# A minibinder against a bacterial DUF1993 domain-containing protein

## The starting design and its site

The starting design was a 67-residue minibinder that laid two helices against a bacterial DUF1993 domain-containing protein. Every structure described here, and every gain, loss or lack of change, was computed rather than measured.

Target sequence: MTVSLHAMSVPFYAAMLNNLGKVLTKAEAWAADRKIDPAILLNDRLAPDMFTLKRQVQIATDHAKGAAARLGGVDLPSFPDTEETFAELQGRIAKVRDFIQSVPEAGFEGAEDRPITIKVGPQEMTFSGVQYLQGYSVPNFYFHMTAAYAILRHNGVPLGKADFFGRG

Starting design: RVDKFSPEVKEKVEALYLDFLDGSAQAGEPTPGAIKEFVETAKHIARYYGGLDLDDLTFEELEALLR

The predicted pose of the binder on its target:
Amino acid sequence: MTVSLHAMSVPFYAAMLNNLGKVLTKAEAWAADRKIDPAILLNDRLAPDMFTLKRQVQIATDHAKGAAARLGGVDLPSFPDTEETFAELQGRIAKVRDFIQSVPEAGFEGAEDRPITIKVGPQEMTFSGVQYLQGYSVPNFYFHMTAAYAILRHNGVPLGKADFFGRG
Amino acid sequence: RVDKFSPEVKEKVEALYLDFLDGSAQAGEPTPGAIKEFVETAKHIARYYGGLDLDDLTFEELEALLR
Repeated sequence: MTVSLHAMSVPFYAAMLNNLGKVLTKAEAWAADRKIDPAILLNDRLAPDMFTLKRQVQIATDHAKGAAARLGGVDLPSFPDTEETFAELQGRIAKVRDFIQSVPEAGFEGAEDRPITIKVGPQEMTFSGVQYLQGYSVPNFYFHMTAAYAILRHNGVPLGKADFFGRG
Repeated sequence: RVDKFSPEVKEKVEALYLDFLDGSAQAGEPTPGAIKEFVETAKHIARYYGGLDLDDLTFEELEALLR
């Protein structure tokens, strides 16, 4: 029997979103303990030409959201990119997790071969559902989640690989 | 103003713009928050790599440069 794209996407994204939330909780607690303004972390960058921590989190959550909507055949909801606090980022993570878990599993039927088209500015890219999930969505999710982790680790938040996997 | 961007600064702002477009595609369309982050990061690039302080740089100016 085949493994559905729902089983290969939604549960794994939900788990990793939970892990991202735990990483952010640890970072917020660390900042509070050291009396560091949380905005310093939220607006910091890994490099001068990279997006801030809060934007990295927003983009990571959007890849999970986009995958569930496109593979599940539902409209892609638009969430504002207005978070300015750790609490607001946690709210975004929870909202995205709730959304992806709400998408009916039946909508993923046949998604493996469904053409998925992504419009990036004037360009269009078309994937099969499998190519989209494994070649575009998952790599982008982990890229931005890792960038968020790295910004925090770079600032001295006591994070390790165990935290990334949700074991810390 | 944007016409003073060095080749290095322009290249980095172009790469950032592609990342902004990619992220906006995931959100469904550009949001005011994503636009603000792009403009602020472009100003940071100009300052750090180009020595240009462009406090009032606009999204419209950046798009005109990059089109």

Binder helix 2 ran along a target loop, with E37 and T41 engaging target R45 and F51, and H44, I45, Y48 and Y49 gathered around target P48 and D49. Helix 1 met the same loop through K12 and L16, then reached target H63, R70, V120 and Y136 through D22, A25 and Q26. Between the helices, binder T31 hydrogen-bonded to target D81.

Each trial mutated the best design so far, called the parent. Residues belong to the binder unless marked as the target's.

## Helix 2 and the far end of helix 1

Trial 1 made T41→I in helix 2, and predicted affinity decreased sharply. The threonine had hydrogen-bonded to target R45 while resting against target R45 and F51; the variant could not be placed reliably. Isoleucine keeps the branched shape but is larger and lacks the hydroxyl, so lost bonding or crowding may have been responsible.

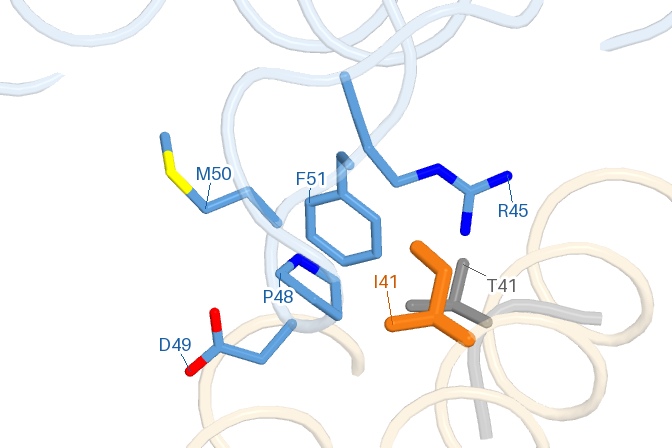
T41→I, with the old side chain in gray, the new one in orange, and target residues including R45 and F51 in blue. Dashes in these pictures mark polar contacts in a single prediction; a bond that most other predictions lack is treated as absent in the text.

In trial 2, Q26→L in helix 1 left the modelled interaction about as strong as before. Leucine still lay against target D62 and H63 but gave up the glutamine's hydrogen bonds to target R70 and Y136, while D22 gained packing against target Y136. Those bonds were apparently dispensable or compensated. The parent was kept.

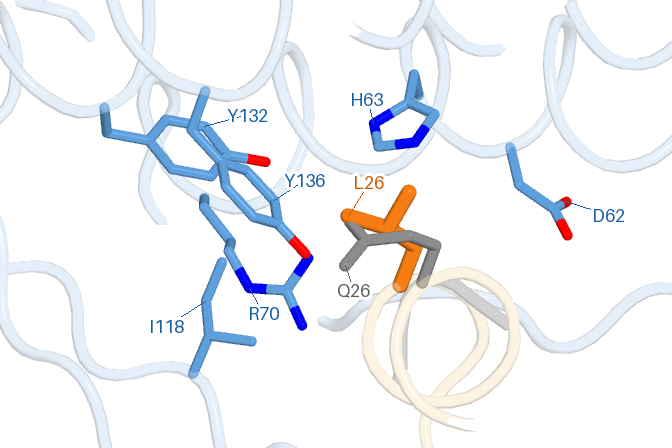
Q26→L among target D62, H63, R70 and Y136.

Trial 3 combined L16→I in helix 1 with A34→F in helix 2 and gave a much poorer predicted binder. L16 had rested on target F51, and A34 had only grazed target R55 and D81. No dependable binding arrangement emerged. A phenyl ring may have been awkward beside those charged residues, but the trial did not separate the mutations.

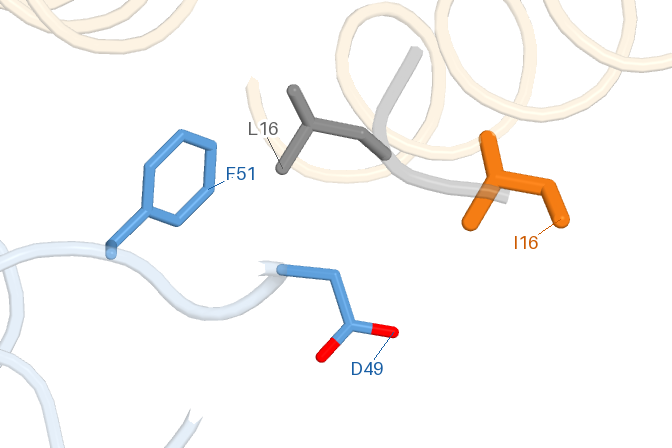
L16→I near target D49 and F51, with the variant superimposed on the parent's pose.

With E37→N in trial 4, the modelled interaction got weaker. This helix 2 glutamate had formed a salt bridge with target R45, hydrogen-bonded to the side chain and backbone of target T52, and packed against target F51, T52 and R55. Asparagine retained only the contact with target R55, probably because it lacked both the charge and the reach.

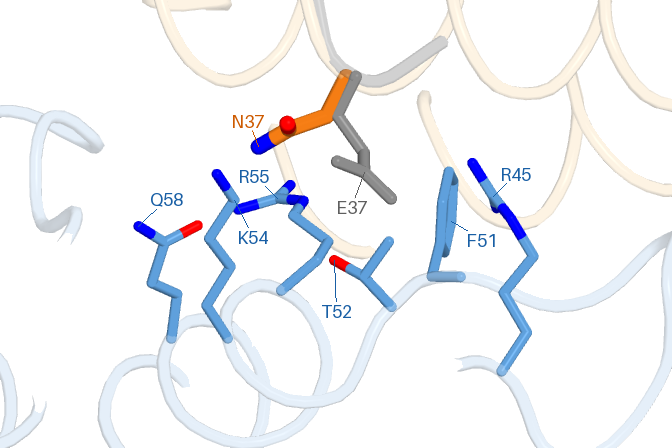
E37→N beside target R45, F51, T52 and R55.

Trial 5 introduced L21→F in helix 1, with little effect on predicted affinity. Either side chain lay against target G121, but the binder shifted. L18 reached target V120 and D22 hydrogen-bonded to target H63, whereas A25 lost its backbone bond to target R70 and Q26 its packing against target D62 and H63. These changes may have cancelled out, and the mutation was not retained.

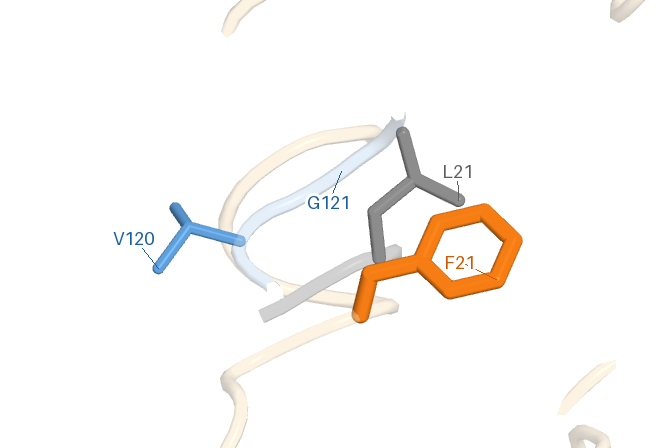
L21→F next to target V120 and G121.

T41→F, in trial 6, made the modelled interaction far weaker. The threonine's contacts with target R45 and F51 gave way to a complex with no reliable placement. Together with the isoleucine result, this suggested that a larger hydrophobic group could not replace a small hydrogen-bonding one here, even beside an aromatic target residue.

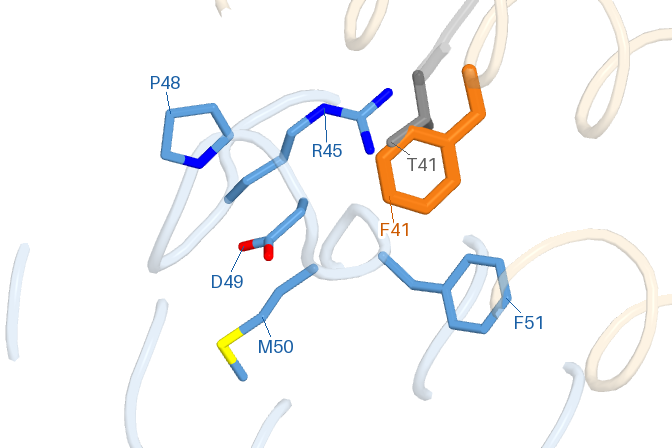
T41→F facing target R45, D49 and F51.

## The interface edges and the target loop around D49

Trial 7 paired D19→W in helix 1 with G28→L in the following loop, and predicted affinity was essentially unchanged. The original residues had made only glancing contact with target F51 and L76, respectively. Tryptophan reached target F143 and H144, and leucine settled against target L76. The contacts did not explain why this extra packing brought no benefit, and neither mutation was kept.

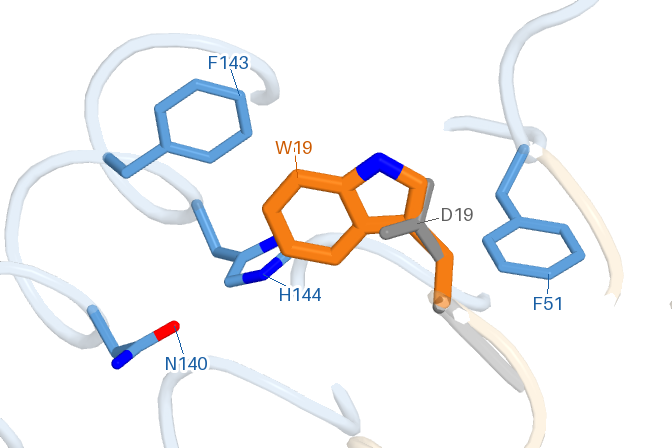
D19→W with target F51, N140, F143 and H144.

In trial 8, I45→V and Y49→N in helix 2 produced a poorer predicted binder. Valine preserved the contact with target D49, but asparagine found no stable partner where tyrosine had covered target P48 and D49. New packing of D19 against target F51 and T41 against target D49 did not compensate. Aromatic rings sit well against proline, so losing the tyrosine was a plausible cause, though not an isolated one.

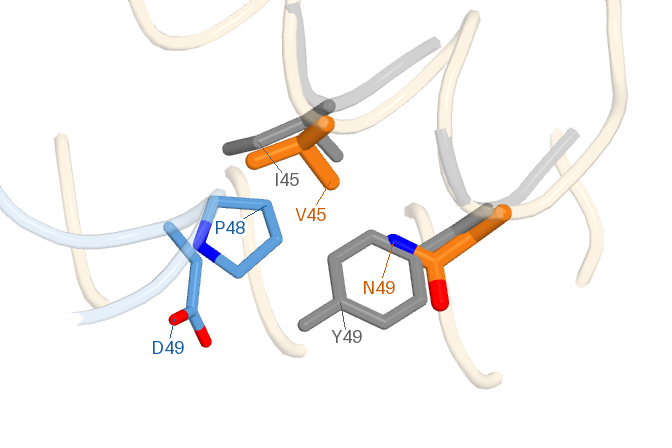
I45→V and Y49→N alongside target P48 and D49.

Trial 9 made K12→R and L16→I in helix 1, and predicted affinity increased. Arginine maintained the lysine's salt bridge and packing with target D49, while isoleucine touched target M50 as well as F51. The broader charged group, the added hydrophobic contact or both could have helped. The result also cast suspicion on A34→F in trial 3, although I16 now had a different accompanying mutation. R12 and I16 were carried forward in the new parent.

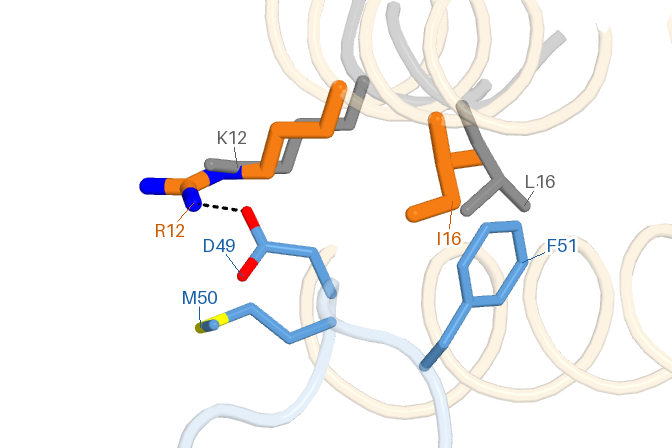
K12→R and L16→I against target D49, M50 and F51.

When trial 10 introduced A25→W in helix 1 and A34→K in helix 2, predicted affinity decreased. Tryptophan kept the backbone bond to target R70 and the packing against target V120, and added target K119. Lysine formed salt bridges with target D62 and D81 but came close to the positive target R92. Elsewhere, G33 and E37 gained polar contacts with target R55, and D19 met target F51. Charge repulsion or the tryptophan's bulk may have outweighed these additions.

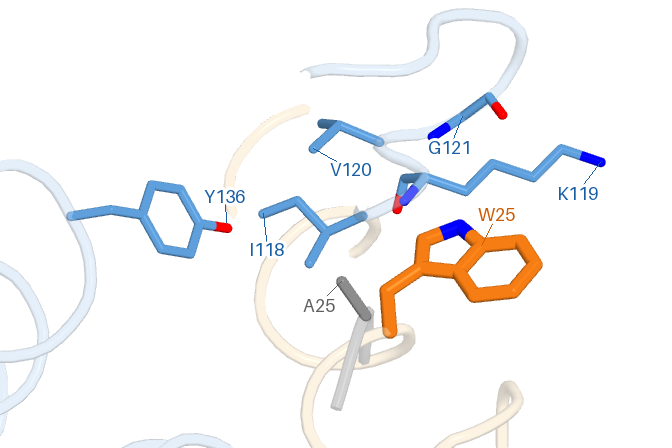
A25→W near target K119, V120 and Y136.

Trial 11, with E40→W and Y49→I in helix 2, yielded a far poorer predicted binder. E40 had been at the fringe of target R45 and Y49 had lain over target P48 and D49, but the variant's position was too uncertain to assign contacts. Removing Y49 again accompanied a loss, although replacing an acid near arginine with a bulky ring could also have contributed.

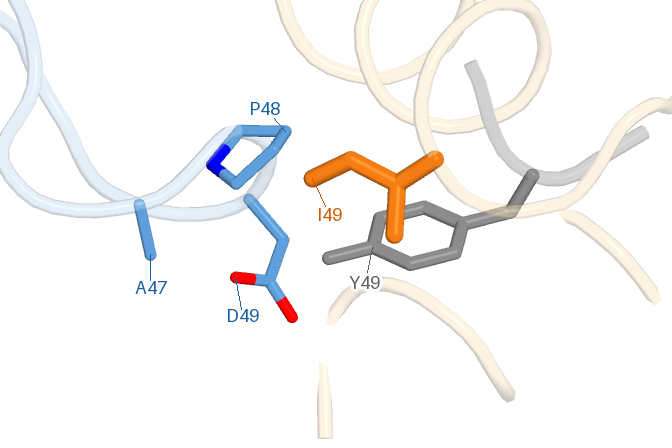
Y49→I by target A47, P48 and D49, with the variant overlaid on the parent's pose.

In trial 12, I16→R in helix 1 and H44→S in helix 2 made the modelled interaction stronger. Arginine gave up target M50 but stayed against target F51, adding a salt bridge to target D49 and a hydrogen bond to its backbone. Serine replaced the histidine's packing against target P48 with a hydrogen bond to that residue's backbone. D19 also met target F51, and T31 and G33 engaged target P80, while Q26 lost its packing against target D62. Better pairing with the loop's polar groups was a likely explanation, though neither mutation was tested alone. Both entered the parent.

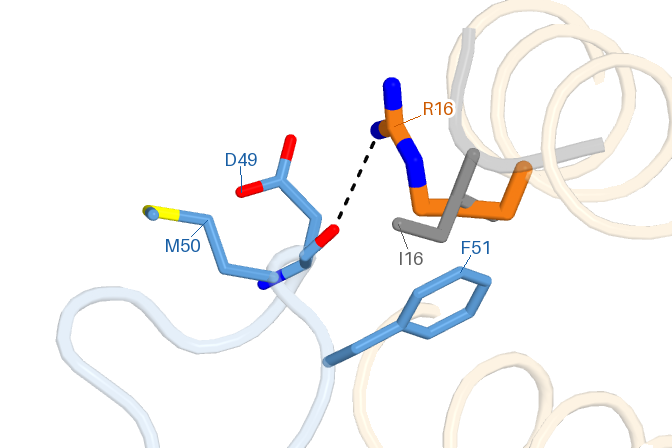
I16→R beside target D49, M50 and F51.

## The surface around target R55, I59 and D62

Trial 13 made E37→P, and predicted affinity decreased steeply. The glutamate had tied helix 2 to target R45, F51, T52 and R55, and no credible docked arrangement remained with proline. As with asparagine, the carboxylate was gone. Proline also lacks a backbone NH and may have distorted the helix, which would fit the larger loss.

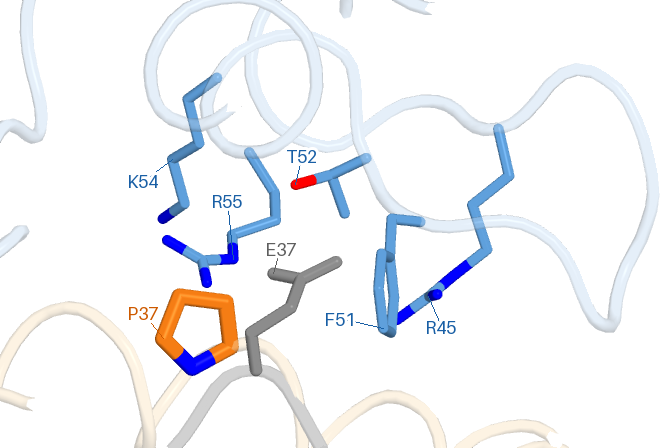
E37→P near target R45, T52 and R55, with the variant placed on the parent's pose.

G23→A in helix 1, the mutation in trial 14, gave a better predicted binder. Glycine had scarcely reached target R55 and D62, whereas the new methyl group rested on target I59. A25 gained packing against target V120. Q26 traded its contacts with target Y136 for hydrogen bonds to the backbone of target D62 and, through its own backbone, to target R70, while G33 lost its bond to target P80. Alanine probably filled a small hydrophobic gap and may also have steadied the helix. It was carried forward.

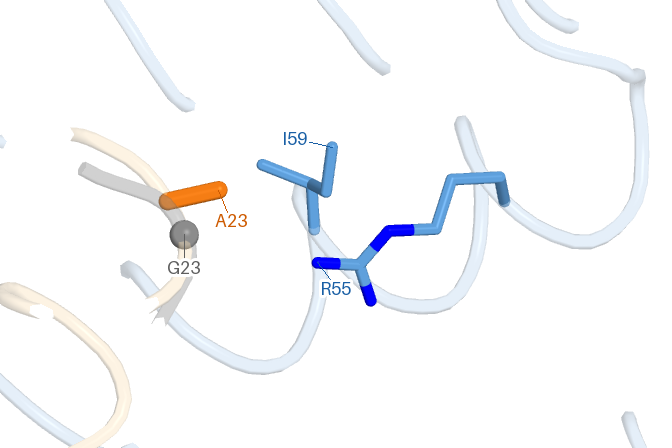
G23→A with target R55 and I59.

Trial 15 combined A25→Y and A27→R at the end of helix 1, and the modelled interaction became much weaker. Tyrosine touched target K119 but lost the alanine's backbone bond to target R70 and its packing against target V120. Arginine merely brushed target L76, where A27 had sat against target D62. Q26 also lost contact with target H63 and Y132, and E29 its hydrogen bond to target S78. The larger side chains may together have unseated this end of the helix.

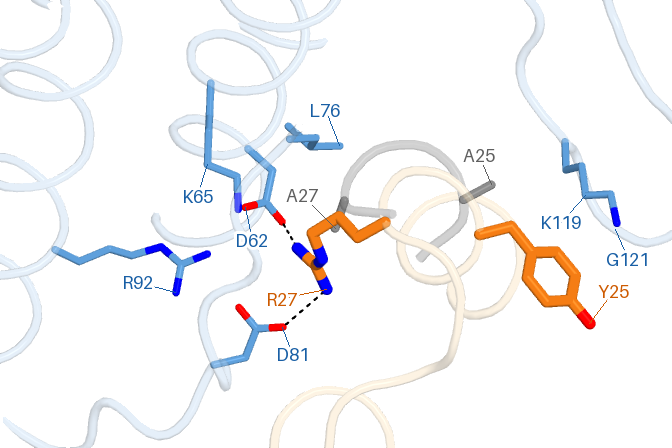
A25→Y and A27→R among target D62, L76, K119 and G121.

With F20→M in trial 16, predicted affinity decreased greatly. This helix 1 phenylalanine had only skimmed target F51, yet the variant had no well-defined position on the target. Direct contacts did not explain the result; the ring may have supported the binder's own fold.

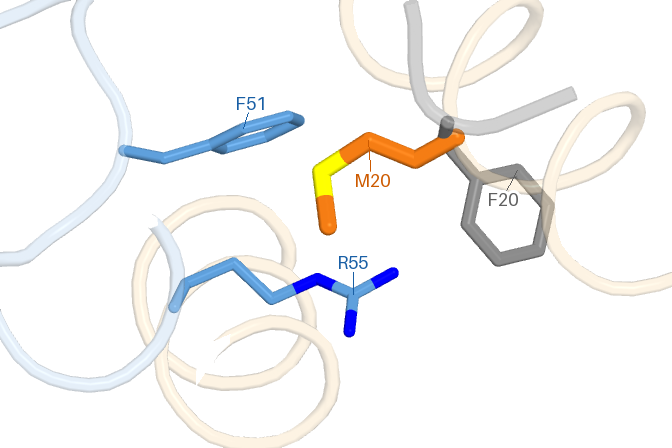
F20→M near target F51 and R55, with the variant superimposed on the parent's pose.

## The whole interface

The best design came from trial 14 and was a far better predicted binder than the start, with a confidently modelled interface. It carried K12→R, L16→R (by way of isoleucine), G23→A and H44→S.

Final design: RVDKFSPEVKERVEARYLDFLDASAQAGEPTPGAIKEFVETAKSIARYYGGLDLDDLTFEELEALLR

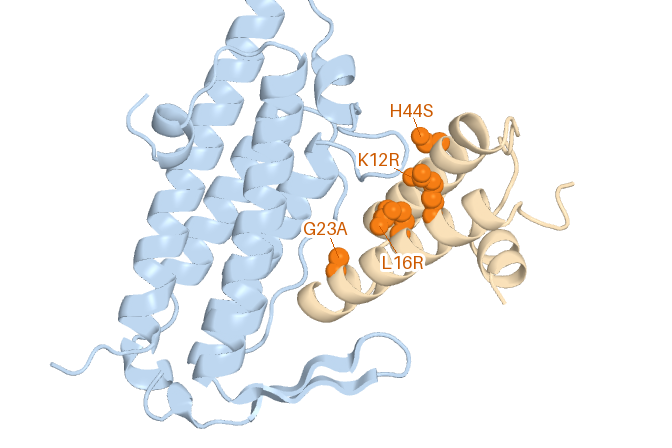
The final complex, with the target in pale blue, the binder in pale orange and the side chains that differ from the start as orange spheres.

The predictions favored a binder that matched both the charges and the exposed backbone of the target loop from R45 to T52. That meant glutamate at position 37 and a small hydroxyl-bearing residue at 41 facing target R45, arginines at 12 and 16 facing target D49, and serine at 44 with an aromatic ring at 49 beside target P48. Support for positions 12, 16, 44 and 49 came only from paired mutations. Along helix 1, the predictions favored phenylalanine at 20, alanine at 23 against target I59, and small residues at 25 and 27.

The substitutions tried at 19, 21, 26 and 28 were tolerated without predicted gain. The changes to avoid were larger hydrophobic residues at 41, loss of the glutamate at 37 (especially to proline) and, less certainly, bulky side chains at 25, 27, 34 and 40.